A lone phenylalanine sat among the mostly charged helical residues at this site on an AlpA family phage regulatory protein from Bacillaceae. All structures and outcomes here were computed, and no affinity was measured.

Target sequence: MEKVYLSQTDIGKMTEKVGWGDQRKIAVLRARNQFPKHDVRIGSTKGWKKETIDKWFKEVVEKDLQKREKNDL

Starting antibody Fv: VH: EVQLVESGGGLVQPGGSLRLSCAASGYTFTRHYINWVRQAPGKGLEWVGWINPRNGETTYAADFKRRFTFSLDTSKSTAYLQMNSLRAEDTAVYYCAKNNRPRRKAGNRFDVWGQGTLVTVSS VL: DIQMTQSPSSLSASVGDRVTITCSASQDISNALNWYQQKPGKAPKVLIYFALISESGVPSRFSGSGSGTDFTLTISSLQPEDFATYYCQQADSTPYTFGQGTKVEIK

In silico complex, binder last:
């Protein structure tokens, strides 16, 4: 069974599509220790499990978007 | 509880017209696009189009834009689908469904659907 | 228009089997892909959005993967209530086209 991991760029494409930010915003959060720790490393590339990103996306991205969208009365 | 309820389906002759209703409740009607999706018997899902209840902006899939018209009554939290020049191939269950996010075109999912209303076009 | 090609169109499986359904887009849609489940006589319901995120209340045996043009829905251990038709849908741009559907039946 192949395990699927997401790169920072993969996650950034997802968050950019919803208007939250791109991979550069994720890089800033990582530098501030405000992003989930990677689950795997392949060479210089870091990877995150689907489950890790699913949780982060719901708890951080979707809540932030909901907050912004409440102000869009 | 968020709900969408379709009504107005029935039997109609080819060339006829029919207006479907989608009554919404449990959320702020004007914040979320209303989609219309149809499903012919034994077939898959087909997106018909959508309307933005805040401003009336519409988009139709190409096959429908000449014969189908979306409208609203915001005082009743209701969207309408006016179908004209109906053909046998328009026979389907018609659903309305709302976008999960306010006023967003991409990255949405249809998080609440109605139960559907059957339109049968036959002589 | 973005065409969505789903495979297989039907499959037979036993309770406990691992089931894999694929969906291909005719152009890059990034992660803008949803998976819906539909049971006979019912409206569809969303299982997975953004190719990989589970809707609230969806059992953990459902998972999605893929990006760009190729996407997969996996049911890790099929349950009796999972016998249904599954649809992918692109959410990148209008018209929001669906795949043809995959009917999952009891073996």
């Amino acid at each position: 069974m192949e395990k699927v991991y997401l790169s920072q760029t993969d996650i950034g494409k997802m968050t950019e599509k919803v208007g939250w930010g791109d991979q550069r915003k994720i890089a800033v959060l990582r530098a501030r220790n405000q992003f989930p720790k990677h689950d795997v490393r392949i060479g210089s590339t870091k990877g995150w499990k689907k489950e890790t990103i699913d949780k982060w996306f719901k708890e951080v991205v979707e809540k932030d978007l909901q907050k912004r969208e409440k102000n869009d009365l | 509880e968020v709900q969408l309820v379709e009504s107005g389906g029935g039997l109609v002759q080819p060339g006829g017209s029919l207006r479907l209703s989608c009554a919404a409740s449990g959320y702020t009607f004007t914040r979320h696009y209303i989609n219309w999706v149809r499903q012919a018997p034994g077939k898959g899902l087909e997106w018909v189009g959508w309307i933005n209840p805040r401003n009336g902006e519409t988009t139709y899939a190409a096959d429908f834009k000449r014969r189908f018209t979306f409208s609203l009554d915001t005082s009743k939290s209701t969207a309408y689908l006016q179908m004209n020049s109906l053909r046998a191939e328009d026979t389907a269950v018609y659903y309305c469904a709302k976008n999960n996010r306010p006023r967003r075109k991409a990255g949405n999912r249809f998080d609440v659907w109605g139960q559907g209303t059957l339109v049968t076009v036959s002589s | 228009d973005i065409q969505m090609t789903q495979s297989p169109s039907s499959l037979s499986a036993s309770v406990g089997d691992r089931v894999t359904i694929t969906c291909s887009a005719s152009q890059d849609i990034s992660n803008a892909l949803n998976w819906y489940q539909q049971k006979p006589g019912k409206a569809p319901k969303v299982l997975i959005y953004f190719a990989l995120i589970s809707e609230s209340g969806v059992p953990s045996r459902f998972s999605g993967s893929g990006s760009g043009t190729d996407f997969t829905l996996t049911i890790s251990s099929l349950q009796p209530e999972d016998f249904a038709t599954y649809y992918c849908q692109q959410a990148d741009s209008t018209p929001y086209t669906f795949g043809q559907g995959t009917k999952v039946e009891i073996k």

H: and L: mark the antibody's heavy and light chains, each numbered sequentially, and unprefixed residues belong to the target. That phenylalanine, Phe57, initially lay against L:Phe50 and L:Ile53. Each round began from the parent, the best design so far.

## Round 1

H:R31W replaced an arginine hydrogen-bonded to the Glu69 backbone, and L:I53R an isoleucine resting on Met14, Asp54, Phe57 and Lys58. The pair was expected to weaken binding and was dropped. The variant could not be placed reliably. Arginine may have suited the partly nonpolar patch poorly, but either swap could have been responsible.

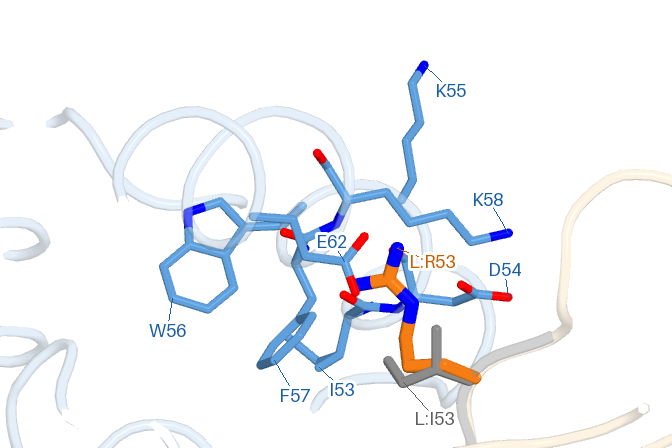
L:I53R overlaid on the parent's pose near target Asp54, Phe57 and Lys58, with the old side chain gray, the new orange and the target blue. In every panel, a dashed line is a polar contact in that particular model; the text follows the consensus of the predictions, so the two can differ.

## Round 2

L:L52M changed a CDR-L2 leucine that touched Leu6 and Lys50. Set against the parent, the variant was a far stronger predicted binder and became the new parent. Methionine lay against Asp54, Phe57 and Lys58, probably helped by its flexible, unbranched chain. Elsewhere, salt bridges formed from H:Arg31 to Asp72 and H:Arg101 to Glu62, while H:Arg101 left Val18 and L:Ser54 lost its hydrogen bond to Lys58.

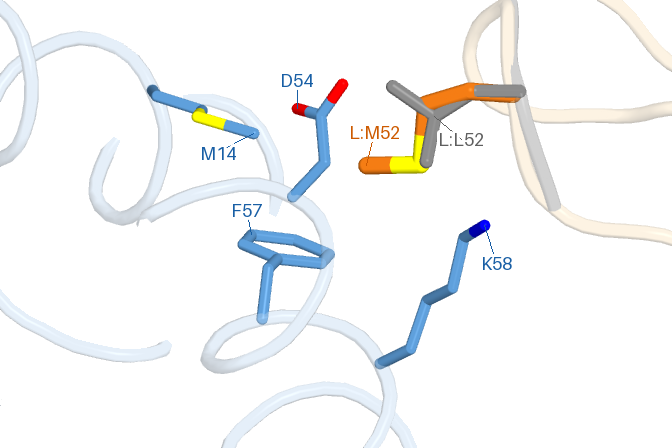
L:L52M near Met14, Asp54, Phe57 and Lys58, with the parent overlaid on the variant's pose.

## Round 3

In CDR-H3, H:N100R replaced an asparagine that grazed Glu69, and H:R101L an arginine that touched Leu65 and paired with Glu62 and Glu69. For this binder, the swaps greatly hindered modelled binding and were discarded. No dependable structure emerged, but leucine cannot form salt bridges, a likely cost beside these glutamates.

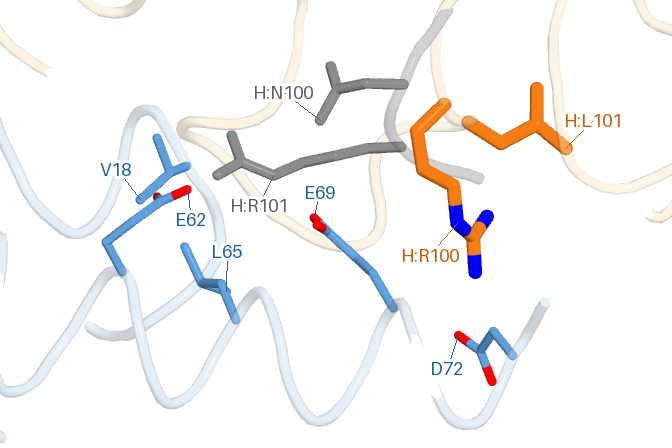
H:R101L and H:N100R overlaid on the parent's pose near Glu62, Leu65 and Glu69.

## Round 4

L:F50Y altered the ring lying against Met14, Lys17, Val18 and Phe57, while L:I53P replaced a contact with Phe57, Lys58 and Glu62. Together they were expected to weaken binding sharply, so the parent stayed. The binding geometry was uncertain. A hydroxyl in nonpolar surroundings or a proline distorting CDR-L2 could have been the cause.

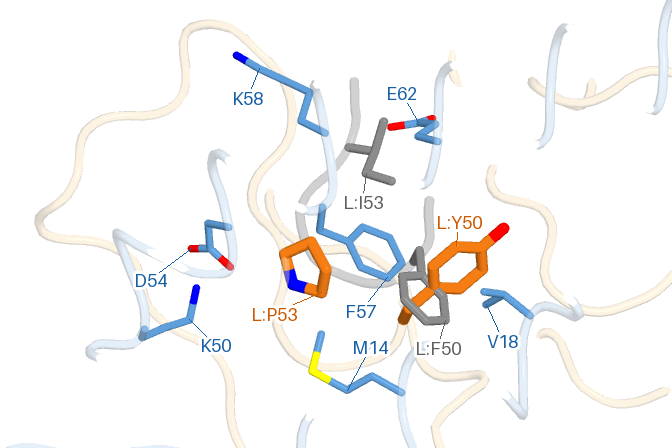
L:F50Y and L:I53P near Met14, Val18, Phe57 and Lys58.

## Round 5

H:P102G removed a CDR-H3 proline resting on Glu69, and L:F50Y again changed the ring beside Phe57. The variant was a far weaker predicted binder than the parent and was set aside, its placement unresolved. The repeat cast suspicion on tyrosine without isolating it, since glycine may also have loosened CDR-H3.

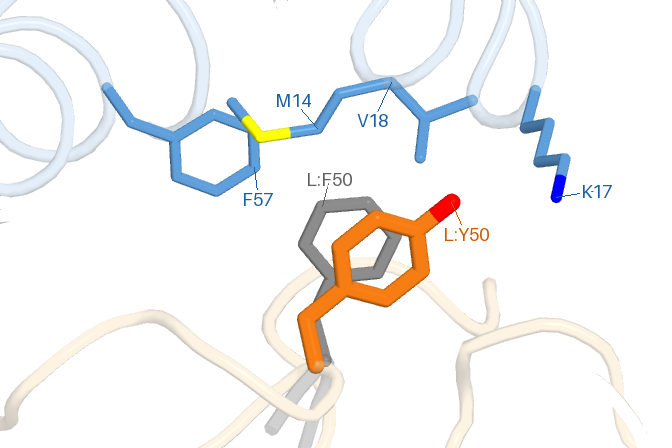
L:F50Y among Met14, Lys17, Val18 and Phe57.

## Round 6

H:H32Y enlarged a CDR-H1 histidine that brushed Leu73, and L:D92R reversed the charge of the CDR-L3 aspartate paired with Lys17. The swaps severely hindered predicted binding and were not kept. There was no trustworthy pose, though replacing a salt bridge with like charges was a plausible penalty.

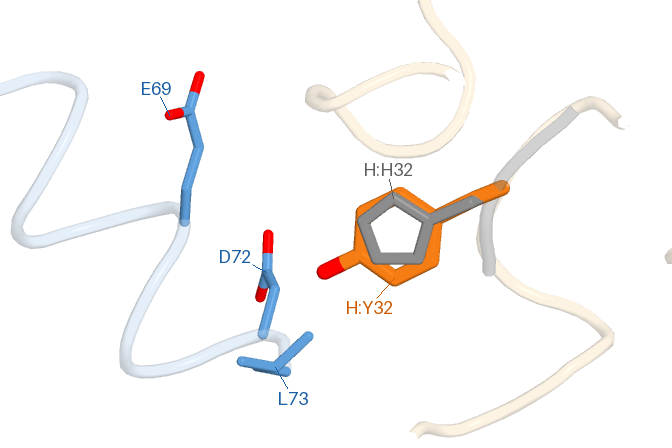
H:H32Y overlaid on the parent's pose near Glu69, Asp72 and Leu73.

## Round 7

H:R31H replaced the arginine holding Asp72 by a salt bridge and a backbone hydrogen bond, and L:M52H the methionine on Asp54, Phe57 and Lys58. The pair was expected to weaken binding greatly and was dropped. New contacts could not be assigned. Histidine, compact and mostly neutral, probably reproduced neither arginine's charge nor methionine's pliable packing.

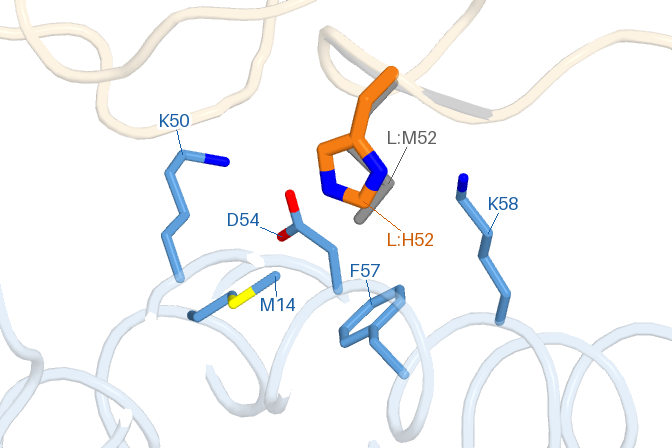
L:M52H overlaid on the parent's pose near Asp54, Phe57 and Lys58.

## Round 8

L:N31D charged a CDR-L1 position that skimmed Met14 and Lys50, while L:D92S removed the acid paired with Lys17. Against the parent, this was a much weaker binder in prediction, and it was discarded. Its orientation was unclear, but the new acid apparently did not make up for the one removed.

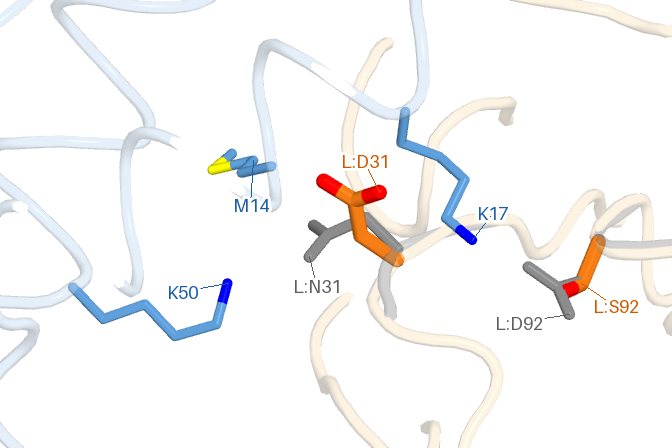
L:N31D and L:D92S overlaid on the parent's pose near Met14, Lys17 and Lys50.

## Round 9

H:R31K exchanged the arginine on Asp72, and L:N31F the asparagine lightly touching Met14 and Lys50. For this binder, the pair hindered computed binding, and the parent stood. Lysine made no lasting contact, while phenylalanine met Met14, Asp54 and Phe57 in a shifted pose. H:Arg101 and L:Tyr49 both lost Glu62, suggesting that the new light-chain contacts were outweighed by lost polar ones.

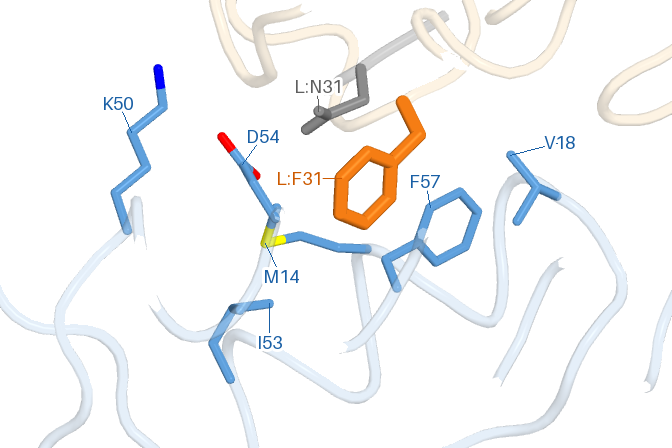
L:N31F near Met14, Lys50, Asp54 and Phe57.

## Round 10

L:M52W alone replaced the methionine against Asp54, Phe57 and Lys58. It was expected to weaken binding substantially and was rejected. No reliable complex was obtained. The rigid indole was probably too bulky for the space that methionine occupied.

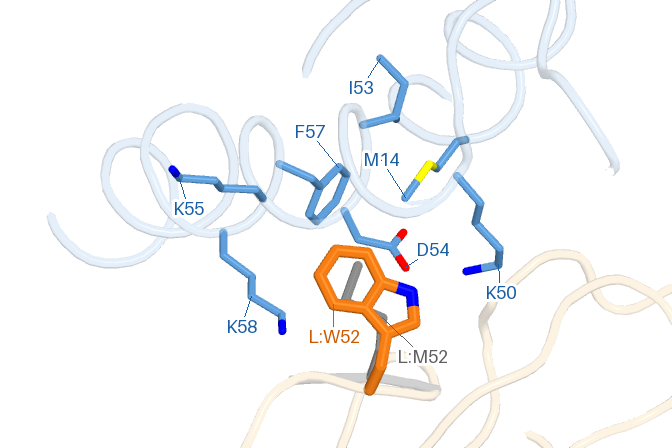
L:M52W overlaid on the parent's pose near Asp54, Phe57 and Lys58.

## Round 11

H:N52Y in CDR-H2 and H:N99P in CDR-H3 replaced asparagines with no consistent target contact. The variant was a stronger predicted binder than the parent and took its place. Neither new residue engaged the target, but H:Arg104 gained a hydrogen bond to the Lys17 backbone. Proline may have steadied CDR-H3, although neither swap was tested alone.

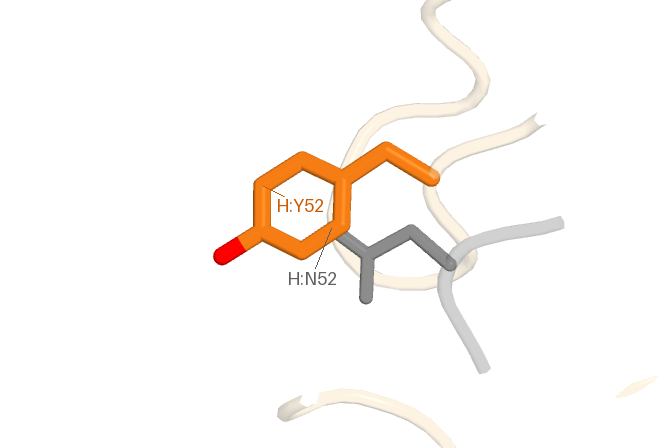
H:N52Y, with no target residue close enough to draw.

## Round 12

L:M52R replaced the methionine on Asp54, Phe57 and Lys58, whose backbone now also hydrogen-bonded to Lys58. L:D92Y removed the salt-bridge partner of Lys17. The swaps strongly hindered modelled binding and were dropped. The pose was undetermined, but a positive charge beside Lys58 and the missing acid were both plausible costs.

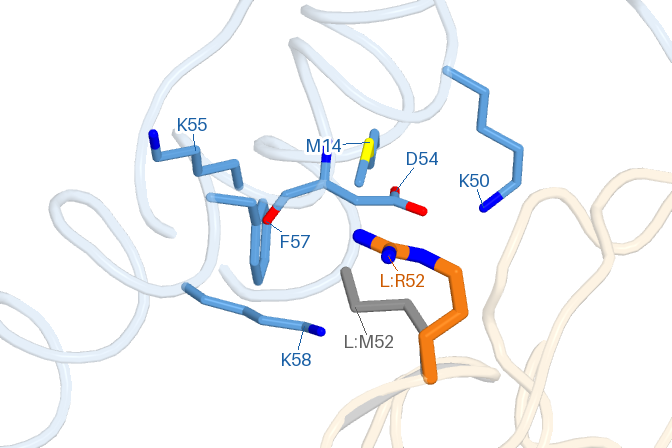
L:M52R overlaid on the parent's pose near Asp54, Phe57 and Lys58.

## Round 13

H:T30R changed a CDR-H1 threonine without a stable contact, and H:A106P a CDR-H3 alanine just reaching Lys17. They were expected to weaken binding, so the parent remained. Arginine found no partner, and proline still only grazed Lys17. L:Ser30 replaced L:Ala32 against Lys17, while H:Pro102 left Glu69 and L:Ile53 left Lys58, suggesting an indirect effect through loop shape.

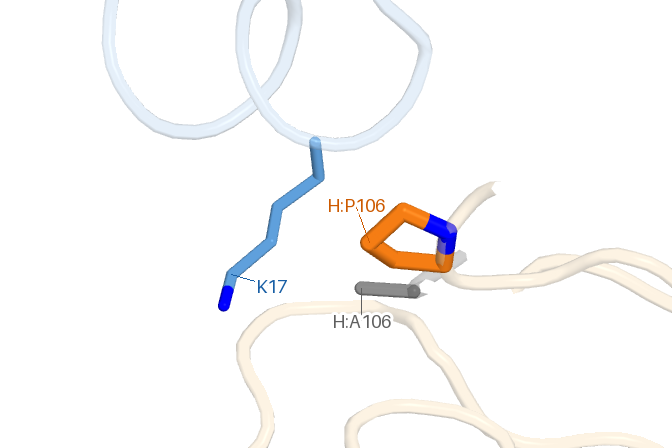
H:A106P beside Lys17.

## Round 14

H:Y27W in CDR-H1 and H:R109M in CDR-H3 changed residues that made no persistent target contact. Set against the parent, the variant was a stronger binder by computation and was carried forward. Tryptophan reached Leu73, while methionine stayed unengaged. H:Arg101 regained Val18, and hydrogen bonds formed from H:Arg104 to the Glu16 backbone and L:Tyr49 to Gln66. The larger ring plausibly added nonpolar packing, though H:R109M may have contributed indirectly.

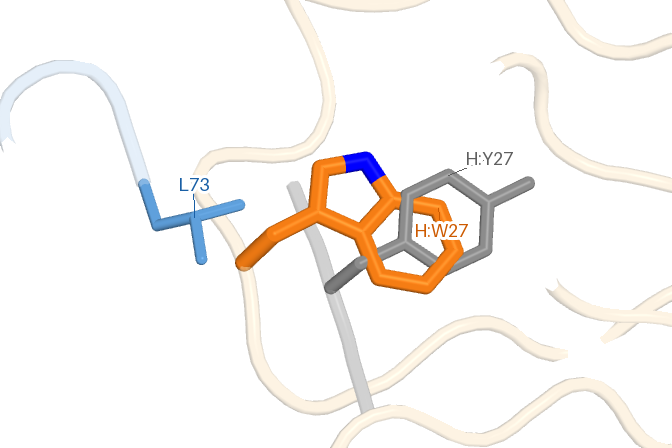
H:Y27W beside Leu73.

## Round 15

H:R104E replaced the CDR-H3 arginine that touched Gly19 and hydrogen-bonded to the backbone of Glu16 and Lys17. L:Y49H changed a framework tyrosine bonded to Glu62 and Gln66. For this binder, the pair greatly hindered predicted binding and was discarded. Glutamate disengaged, histidine kept only the Glu62 hydrogen bond, and H:Trp27 lost Leu73. A carboxylate cannot donate hydrogen bonds to backbone carbonyls, which likely explained part of the loss.

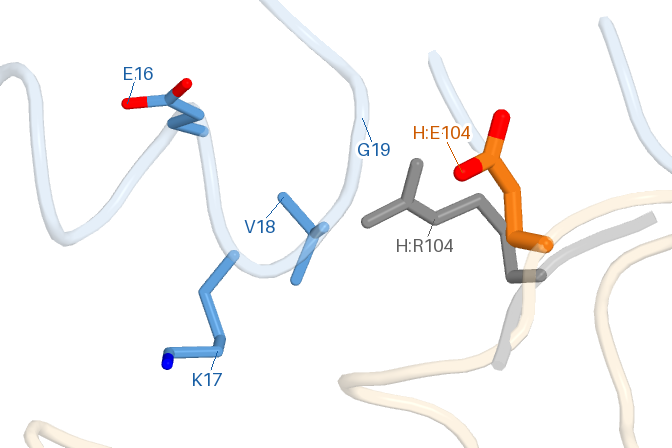
H:R104E near Glu16, Lys17, Val18 and Gly19.

## Round 16

H:R103G removed a CDR-H3 arginine paired with Asp72, and L:F50I the ring against Met14, Lys17, Val18 and Phe57. The swaps were expected to weaken binding severely and were not retained. Glycine held no contact, and isoleucine reached only Val18 and Phe57. L:Asn31 picked up Met14, apparently too little to offset the lost salt bridge and reduced packing.

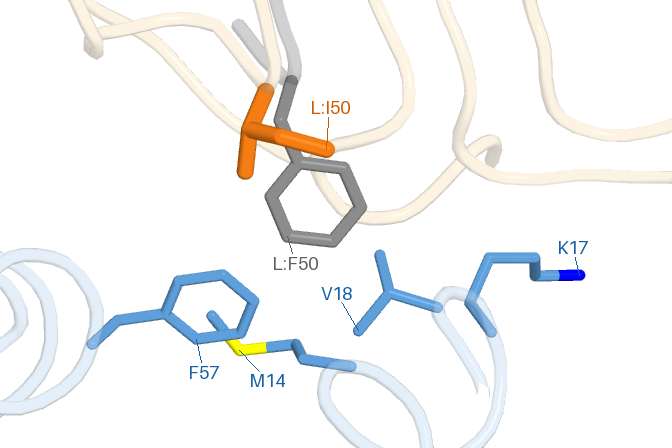
L:F50I among Met14, Lys17, Val18 and Phe57.

## Round 17

H:I34M changed a CDR-H1 isoleucine with no regular target contact. The variant was a roughly equivalent predicted binder, and the parent was kept. Methionine also stayed off the target, probably explaining the neutral result.

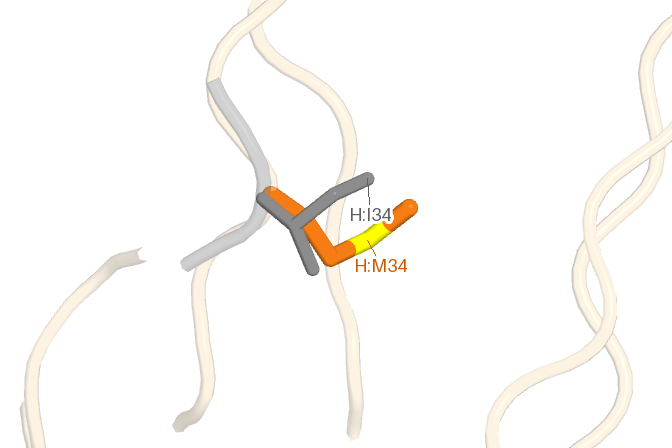
H:I34M, with no target residue close enough to draw.

## The resulting design

The overall best came from round 14 and carried L:L52M, H:N52Y, H:N99P, H:Y27W and H:R109M. It had a confidently modelled interface and was predicted to bind far better than the start.

Final sequence: VH: EVQLVESGGGLVQPGGSLRLSCAASGWTFTRHYINWVRQAPGKGLEWVGWIYPRNGETTYAADFKRRFTFSLDTSKSTAYLQMNSLRAEDTAVYYCAKPNRPRRKAGNMFDVWGQGTLVTVSS VL: DIQMTQSPSSLSASVGDRVTITCSASQDISNALNWYQQKPGKAPKVLIYFAMISESGVPSRFSGSGSGTDFTLTISSLQPEDFATYYCQQADSTPYTFGQGTKVEIK

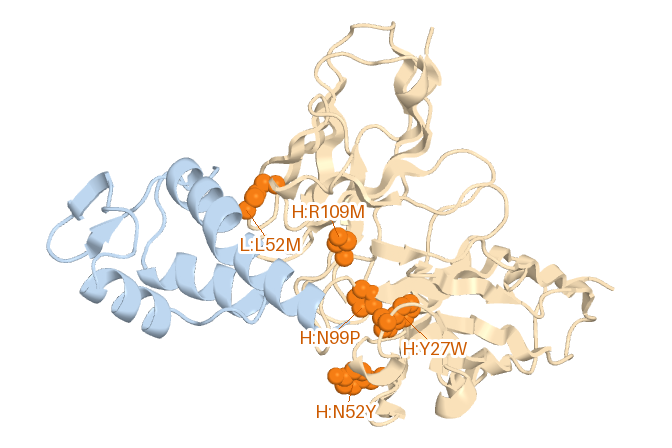
The whole final complex, with the target pale blue, the binder pale orange and side chains differing from the start as orange spheres.

The predictions favored a nonpolar CDR-L2 cluster around Phe57: L:Phe50 extending across Met14, Lys17 and Val18, flexible L:Met52 along Asp54 and Lys58, and L:Ile53 beside them. Methionine had the cleanest evidence, beating both leucine and tryptophan in single swaps.

Around that core, they favored complementary charges, with H:Arg101 facing Glu62 and Glu69, H:Arg31 and H:Arg103 facing Asp72, and L:Asp92 facing Lys17. Hydrogen-bond donors H:Arg104 and L:Tyr49, along with packing from H:Pro102 and H:Trp27, completed the rim. These preferences rested on paired swaps and were individually less certain.

The predictions argued against bulky or polar replacements for L:Met52 and, with the same caution about pairs, against tyrosine or isoleucine at L:Phe50, arginine or proline at L:Ile53, and giving up L:Asp92 or any of the contacting arginines.